Designing an antibody Fv against a bacterial response regulator

How can an antibody cover a surface where oily side chains lie among charged ones, when burying a polar group costs it its water? That is the problem posed by this site on a bacterial two-component system response regulator.

Target sequence: MKILIVEDDISFATSMKKSIQTWGHKVEKSKTGKAALKKIQQEKFDLVLLDIYLPDYKGYELIPQFKAIWPDIGIVTMTHHNYKNLELRVRQQKILFYMIKPFKTEELKVLLDHISQKCF

Starting Fv: VH: QVQLQESGPGLVKPSETLSLTCTVSGGDIGFSIYYWGWIRQPPGKGLEWIGSILATGDTYYNPSLKSRVTISVDTSKNQFSLKMNSMTAADTAVYYCARGIAINDEGSRPPFGSGFEYWGQGTLVTVSS VL: QSALTQPPSVSGAPGQRVAISCTGSSANIGAGEEVHWYQQLPRTAPKLLIYGNSKRASGVPDRFSGSQSGTSASLVITGLQPEDEADYFCQSFDEIEDYAVFGTGTKVTVL

A model of the two together, with the target as the first chain:
Amino acid sequence: MKILIVEDDISFATSMKKSIQTWGHKVEKSKTGKAALKKIQQEKFDLVLLDIYLPDYKGYELIPQFKAIWPDIGIVTMTHHNYKNLELRVRQQKILFYMIKPFKTEELKVLLDHISQKCF
Amino acid sequence: QVQLQESGPGLVKPSETLSLTCTVSGGDIGFSIYYWGWIRQPPGKGLEWIGSILATGDTYYNPSLKSRVTISVDTSKNQFSLKMNSMTAADTAVYYCARGIAINDEGSRPPFGSGFEYWGQGTLVTVSS
Amino acid sequence: QSALTQPPSVSGAPGQRVAISCTGSSANIGAGEEVHWYQQLPRTAPKLLIYGNSKRASGVPDRFSGSQSGTSASLVITGLQPEDEADYFCQSFDEIEDYAVFGTGTKVTVL
């Protein structure tokens, strides 16, 4: 898969990118919502790993914009916040998974393997 | 490869509490992409979902059973459990544990709506006086 | 609460086509909740057959197909074979009461 990581924590984003590349995916990263939108306008991604809280956007504000460009784009959201009303709002945007931080690297691998097998 | 195995007593007296454990091998129950369910089947009858649990401890129960059901998870033992109070003859059934996956979840529903892809072999629980 | 409604039994000769209906309501299938199908061979655990309305689980032959329309779903078996004699259950999700709901079950008999 071709994957875009949208995450403002540079150390975490770099660690995820390295792991995901080792698992055989093509990976790019963006620190902000604006940077993510620009990349998505320029090239097709199969999946976005999207932090809900970014410096310039709430991640759920970006999902409709991503899908307007690529209707079949897969979205996995990431957040430290396990609030039911937030999860419900985000799931209404037709995401693949709502992921709670922190998570193990192996859990991310299992998630990506399932998405690759069942969705692509 | 993932395997699920139910364990517990095969015979329960009326009004007593059923306690079952599902042991998971070949997978990590602590991963949030999985949900773990209990389903029962009375002899010669259909399937009834009892409830499901995530690794976080979040539980979802069949509304008709929830007053007497508790599902719990023990990630250190790779196990999840069912307790059902006030057993009656109507609760005689084969009890299954199963694993579902919370991917392809669209809309606002809880994550257990994607179906159950792995099942234990089942254990018969008879409620008899 | 209410189960999804299936016919109690259907039958066919080897090579025939059989269809199993799964009727729900506006709270489940009619709300857009996906339908899954399970095959249960005699004295065995259920096995996932179809998920997400129409996707075959790994190792399931292409003679099994699923579809959904309105408040109902259908499982079709073409080229019926003796090993298809089993109980079949549909499953969806009740959006109002937040629970998984199974169908009443259908026994398929191969004549």

All structures and binding effects here are computed, not measured, and reflect how a structure prediction model judges the interface. Binder residues are marked VH or VL, unmarked residues belong to the target, and numbering runs sequentially along each chain. Each mutant is compared with the parent sequence, the best design up to that point.

VH Ile33 in CDR-H1 rests against Phe97, Val110 and Leu111. What does VH I33F do? It is predicted to strengthen binding greatly and enters the parent sequence. The ring keeps those neighbours and adds Glu107 and His114, while VH Ser32 now meets Phe97. Phenylalanine probably fills the space between strand and helix more completely.

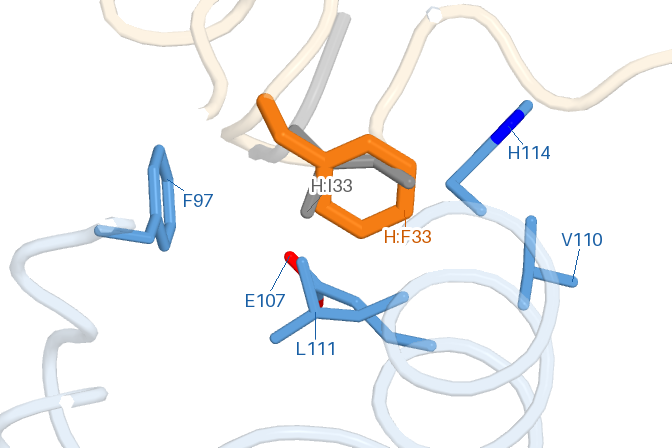
VH I33F with Phe97, Val110, Leu111 and His114, showing the old side chain in gray, the new in orange and target residues in blue. Each close-up shows one of several predicted models, with close polar atoms joined by dashes; the text counts only contacts that most of the models share.

In CDR-H3, VH Ile101 touches His114, and VH Ile103 touches Leu96, Leu111 and His114. How does VH I101V with I103F fare? The mutant is a poorer predicted binder. The valine adds Lys118, and the phenylalanine trades Leu96 for Ile115. The new shapes may fit the helix less well, though either mutation could be responsible.

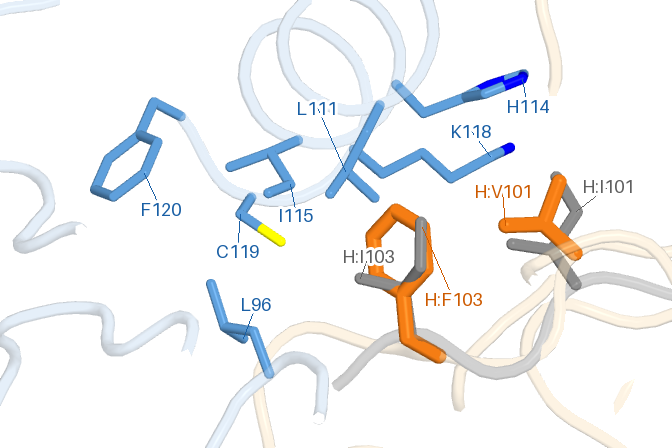
VH I101V and I103F with Leu96, Leu111, His114, Ile115 and Lys118.

Framework residue VL Tyr51 only grazes Lys118. What follows from VL Y51W? Predicted binding is about the same, so tyrosine stays. The larger ring lies against Lys118, but that contact with a flexible side chain seems to add little.

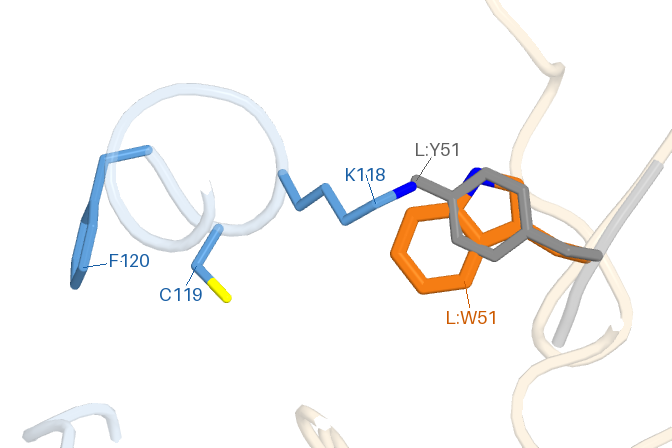
VL Y51W with Lys118, Cys119 and Phe120.

VH Phe31 in CDR-H1 covers Glu106, Glu107 and Val110, while VH Ile101 meets His114. What happens with VH F31L and I101L? The pair is predicted to weaken binding. VH Leu31 loses Glu106, although VH Leu101 keeps His114 and, along with VL Tyr51, gains Lys118. Reduced coverage of the helix may matter, but the two effects cannot be separated.

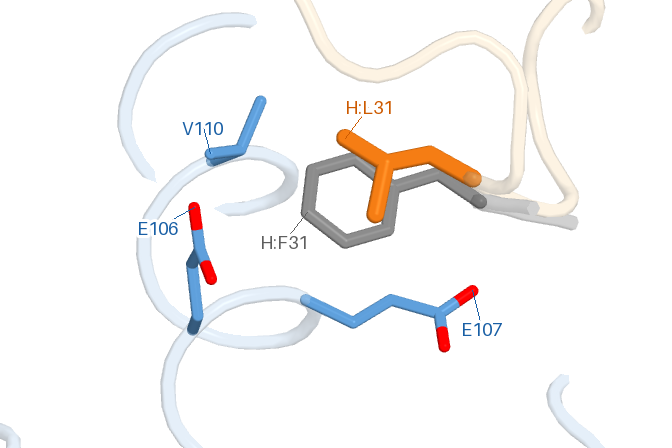
VH F31L with Glu106, Glu107 and Val110.

VH Ser32 touches Phe97 and hydrogen-bonds to Glu107 through both backbone and side chain, and VH Ile101 leans on His114. What do VH S32T and I101R produce? They give a poorer predicted binder. Threonine keeps the bonds but loses Phe97. Arginine hydrogen-bonds to His114 and reaches Phe120, and CDR-H3 gains contacts with Arg91, Lys94 and Leu96. These gains do not explain the result, though positive charge near Lys118 may be costly.

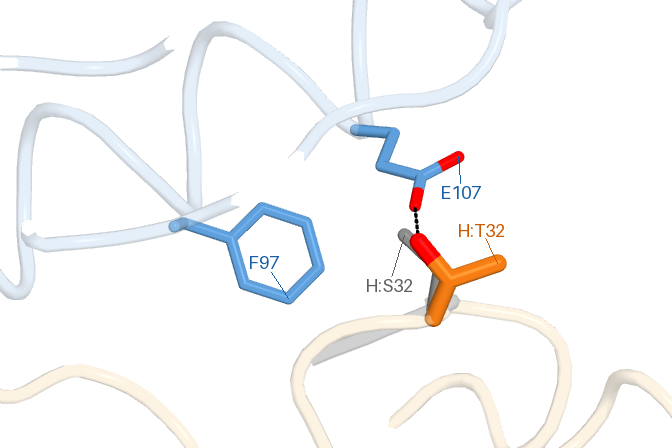
VH S32T with Phe97 and Glu107.

VH Ser32 contacts Phe97 and Glu107, while VH Ala102 in CDR-H3 brushes Leu96 and Phe97. What is the effect of VH S32Q with A102M? This mutant is a better predicted binder, and both mutations carry forward. Glutamine gives up the side-chain bond to Glu107 but keeps the backbone one, lies against Phe97 and Ile100, and hydrogen-bonds to the Ile100 backbone. Methionine only skims Arg91, Leu96 and Phe97. Glutamine's reach to the strand is a plausible cause, though it is not tested alone.

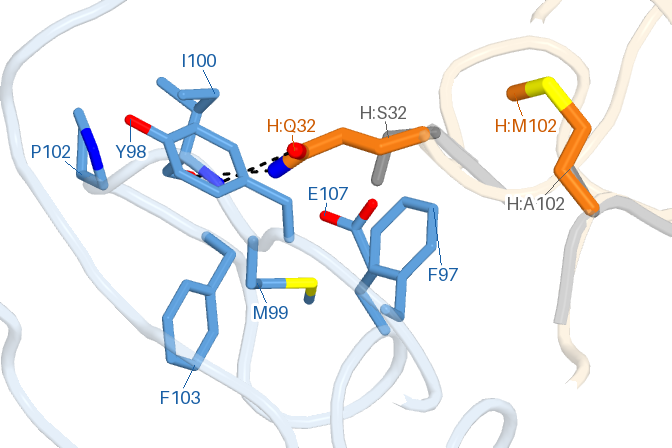
VH S32Q and A102M with Phe97, Ile100 and Glu107.

VH Ile101 touches His114, and VH Ile103 now touches Leu111 and His114. How does VH I101F with I103V compare? Predicted binding hardly changes, and both isoleucines stay. The ring spans Val110, Leu111 and His114, and the valine meets Leu96 and His114. However, VH Phe33 and VH Tyr34 lose His114, so gains and losses may cancel.

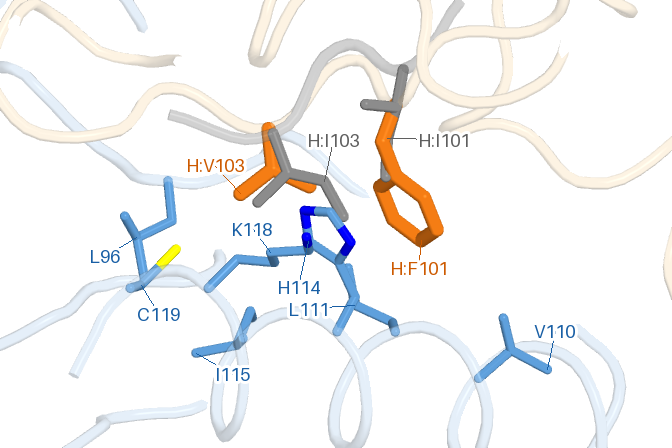
VH I101F and I103V with Leu96, Val110, Leu111 and His114.

VH Gln32 bonds to Ile100 and Glu107, and VH Phe33 lies between Phe97 and the helix. What do VH Q32S and F33V do together? They are predicted to weaken binding sharply. Serine regains its side-chain bond to Glu107 but loses Ile100, and valine touches only Phe97. The shorter pair probably leaves the site underfilled.

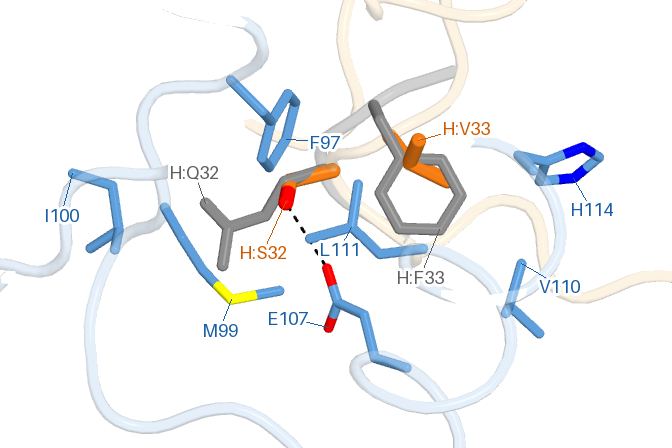
VH Q32S and F33V with Phe97, Ile100, Glu107, Leu111 and His114.

VH Ile101 sits against His114. What comes of VH I101G? The result is a much poorer predicted binder. Glycine makes no lasting contact with the target, and its flexibility may also loosen CDR-H3.

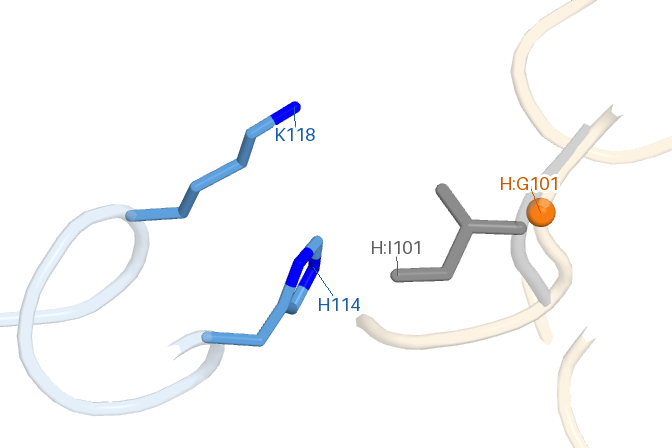
VH I101G with His114 and Lys118.

VH Gln32 contacts Phe97, Ile100 and Glu107, while VH Asn104 in CDR-H3 pairs backbone to backbone with Leu96. What about VH Q32N with N104L? Binding is predicted to weaken greatly. Leucine preserves the Leu96 bond, but VH Asn32 retains only its backbone bond to Glu107. An amide one carbon shorter apparently cannot reach the strand, although the leucine may have its own cost.

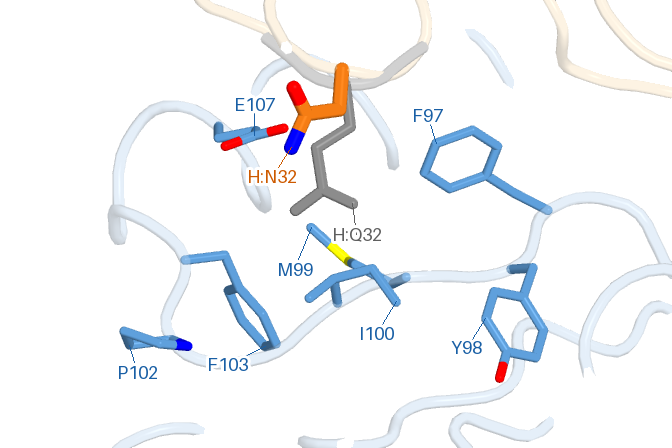
VH Q32N with Phe97, Ile100 and Glu107.

VH Gln32 bonds to the Ile100 backbone, and the neighbours of VH Phe33 include Phe97, Glu107 and Leu111. How does VH Q32L with F33E fare? It is a far poorer predicted binder. The Fv cannot be placed reliably, so its contacts are unknown. Leucine has no side-chain hydrogen-bonding group, and glutamate would probably bury a charge in an oily site near Glu107.

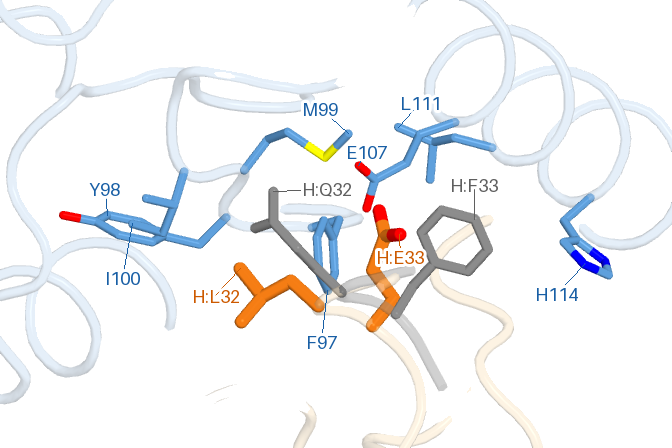
VH Q32L and F33E laid onto the parent's pose, with Phe97, Ile100, Glu107 and Leu111.

VH Thr56 in CDR-H2 has no consistent target contact, and VH Asp105 in CDR-H3 grazes Lys94, Ile95 and Leu96. What do VH T56S and D105R change? They are predicted to strengthen binding, and both join the parent sequence. Arginine hydrogen-bonds to the backbones of Asp72 and Cys119 and lies along Leu96, Cys119 and Phe120, although VH Asn104 loses its Leu96 bond. Serine stays out of contact, so arginine's reach is the likelier, though unproven, explanation.

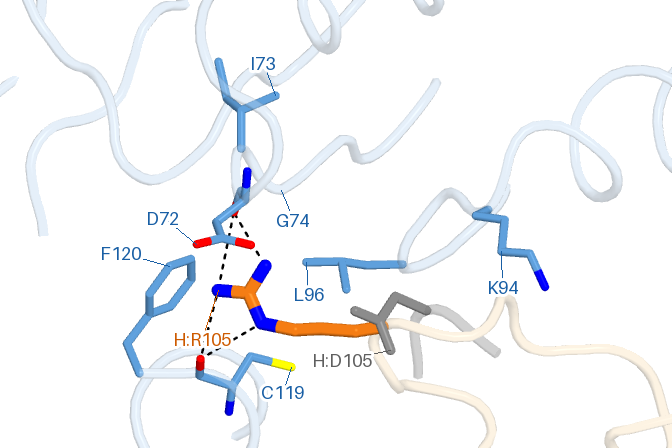
VH D105R with Asp72, Lys94, Leu96, Cys119 and Phe120.

VH Ile101 now touches both His114 and Lys118. What does VH I101K do? It makes a poorer predicted binder. Lysine keeps only His114, VH Glu117 loses its salt bridge to Lys118, and VH Arg105 no longer packs against Cys119, though the VH Ile103 backbone gains a bond to Lys118. Repulsion between the two lysines may be involved.

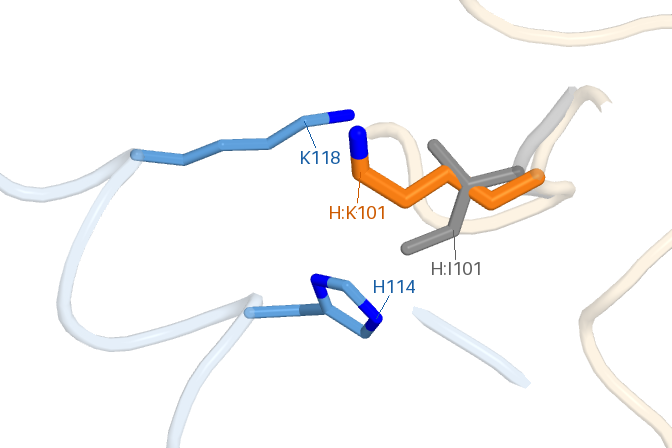
VH I101K with His114 and Lys118.

VH Gln32 bonds to the backbone of Ile100, and VH Arg105 to those of Asp72 and Cys119. What follows from VH Q32S with R105Y? A large weakening of binding is predicted. All those bonds disappear. Serine bonds to Glu107, tyrosine bonds to the His114 backbone and touches Lys118 and Cys119, and VH Asn104 regains Leu96, but these substitutes apparently fall short. Neither mutation can be blamed alone.

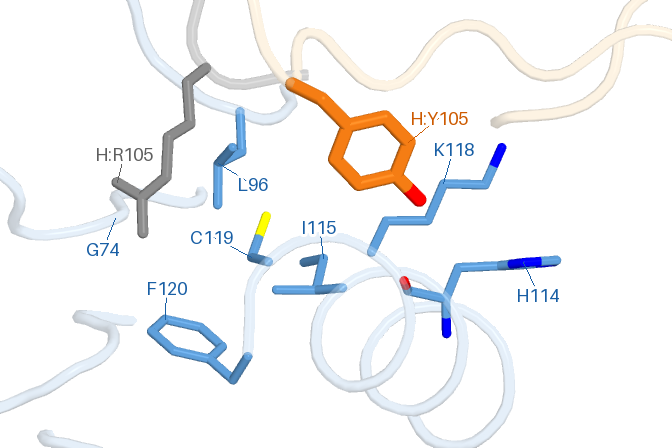
VH R105Y with Leu96, His114, Lys118, Cys119 and Phe120.

VH Gly107 in CDR-H3 lightly touches Arg91, Lys94 and Ile95. How does VH G107R compare? Predicted binding is essentially unchanged, and glycine remains. The arginine finds no stable partner, perhaps facing solvent, and VH Arg105 loses its packing against Cys119 at little apparent cost.

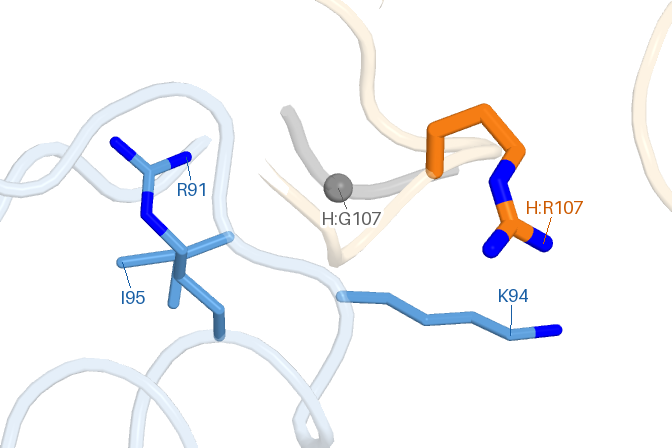
VH G107R with Arg91, Lys94 and Ile95.

VH Tyr34 in CDR-H1 presses against His114 and hydrogen-bonds to it. What is the effect of VH Y34S? The mutant is a much poorer predicted binder. Serine makes no sustained contact, suggesting that the ring both supplies packing and carries the hydroxyl within reach.

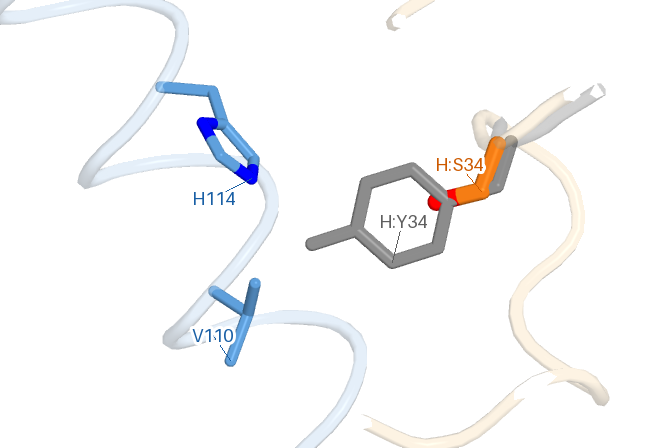
VH Y34S with Val110 and His114.

VH Phe33 contacts Phe97, Glu107, Val110, Leu111 and His114. What happens with VH F33W? It is predicted to weaken binding greatly. Tryptophan touches the same residues, so the contacts do not explain the loss. The indole may simply be too bulky.

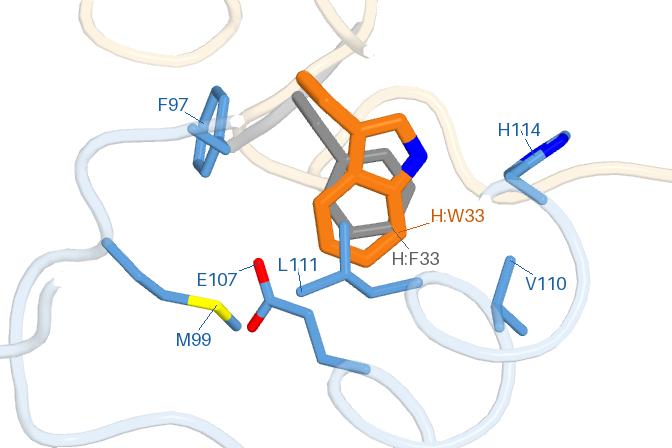
VH F33W with Phe97, Glu107, Val110, Leu111 and His114.

The best design overall carries VH S32Q, I33F, T56S, A102M and D105R. It is a far better predicted binder than the starting Fv, and its interface is modelled with confidence.

Final Fv: VH: QVQLQESGPGLVKPSETLSLTCTVSGGDIGFQFYYWGWIRQPPGKGLEWIGSILASGDTYYNPSLKSRVTISVDTSKNQFSLKMNSMTAADTAVYYCARGIMINREGSRPPFGSGFEYWGQGTLVTVSS VL: QSALTQPPSVSGAPGQRVAISCTGSSANIGAGEEVHWYQQLPRTAPKLLIYGNSKRASGVPDRFSGSQSGTSASLVITGLQPEDEADYFCQSFDEIEDYAVFGTGTKVTVL

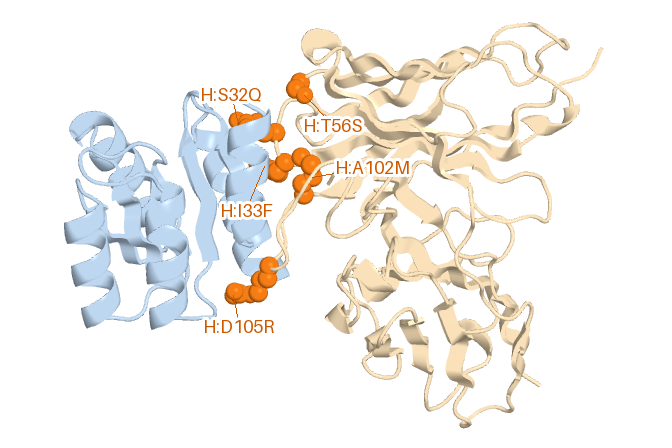
The final complex, with the target in pale blue, the binder in pale orange and side chains that differ from the start as orange spheres.

Against this target, the predictions favor closely fitted nonpolar side chains flanked by long polar ones that reach the target's backbone. The clearest evidence supports phenylalanine at VH 33 between Phe97 and the helix, tyrosine at VH 34 on His114, and a sizeable hydrophobic residue such as isoleucine at VH 101. Paired mutations also point to glutamine at VH 32, arginine at VH 105 and, more tentatively, phenylalanine at VH 31. The predictions disfavor tryptophan at VH 33, serine at VH 34, and glycine or positive charge at VH 101, as well as the pairs that shorten VH 32 or make VH 33 small or acidic.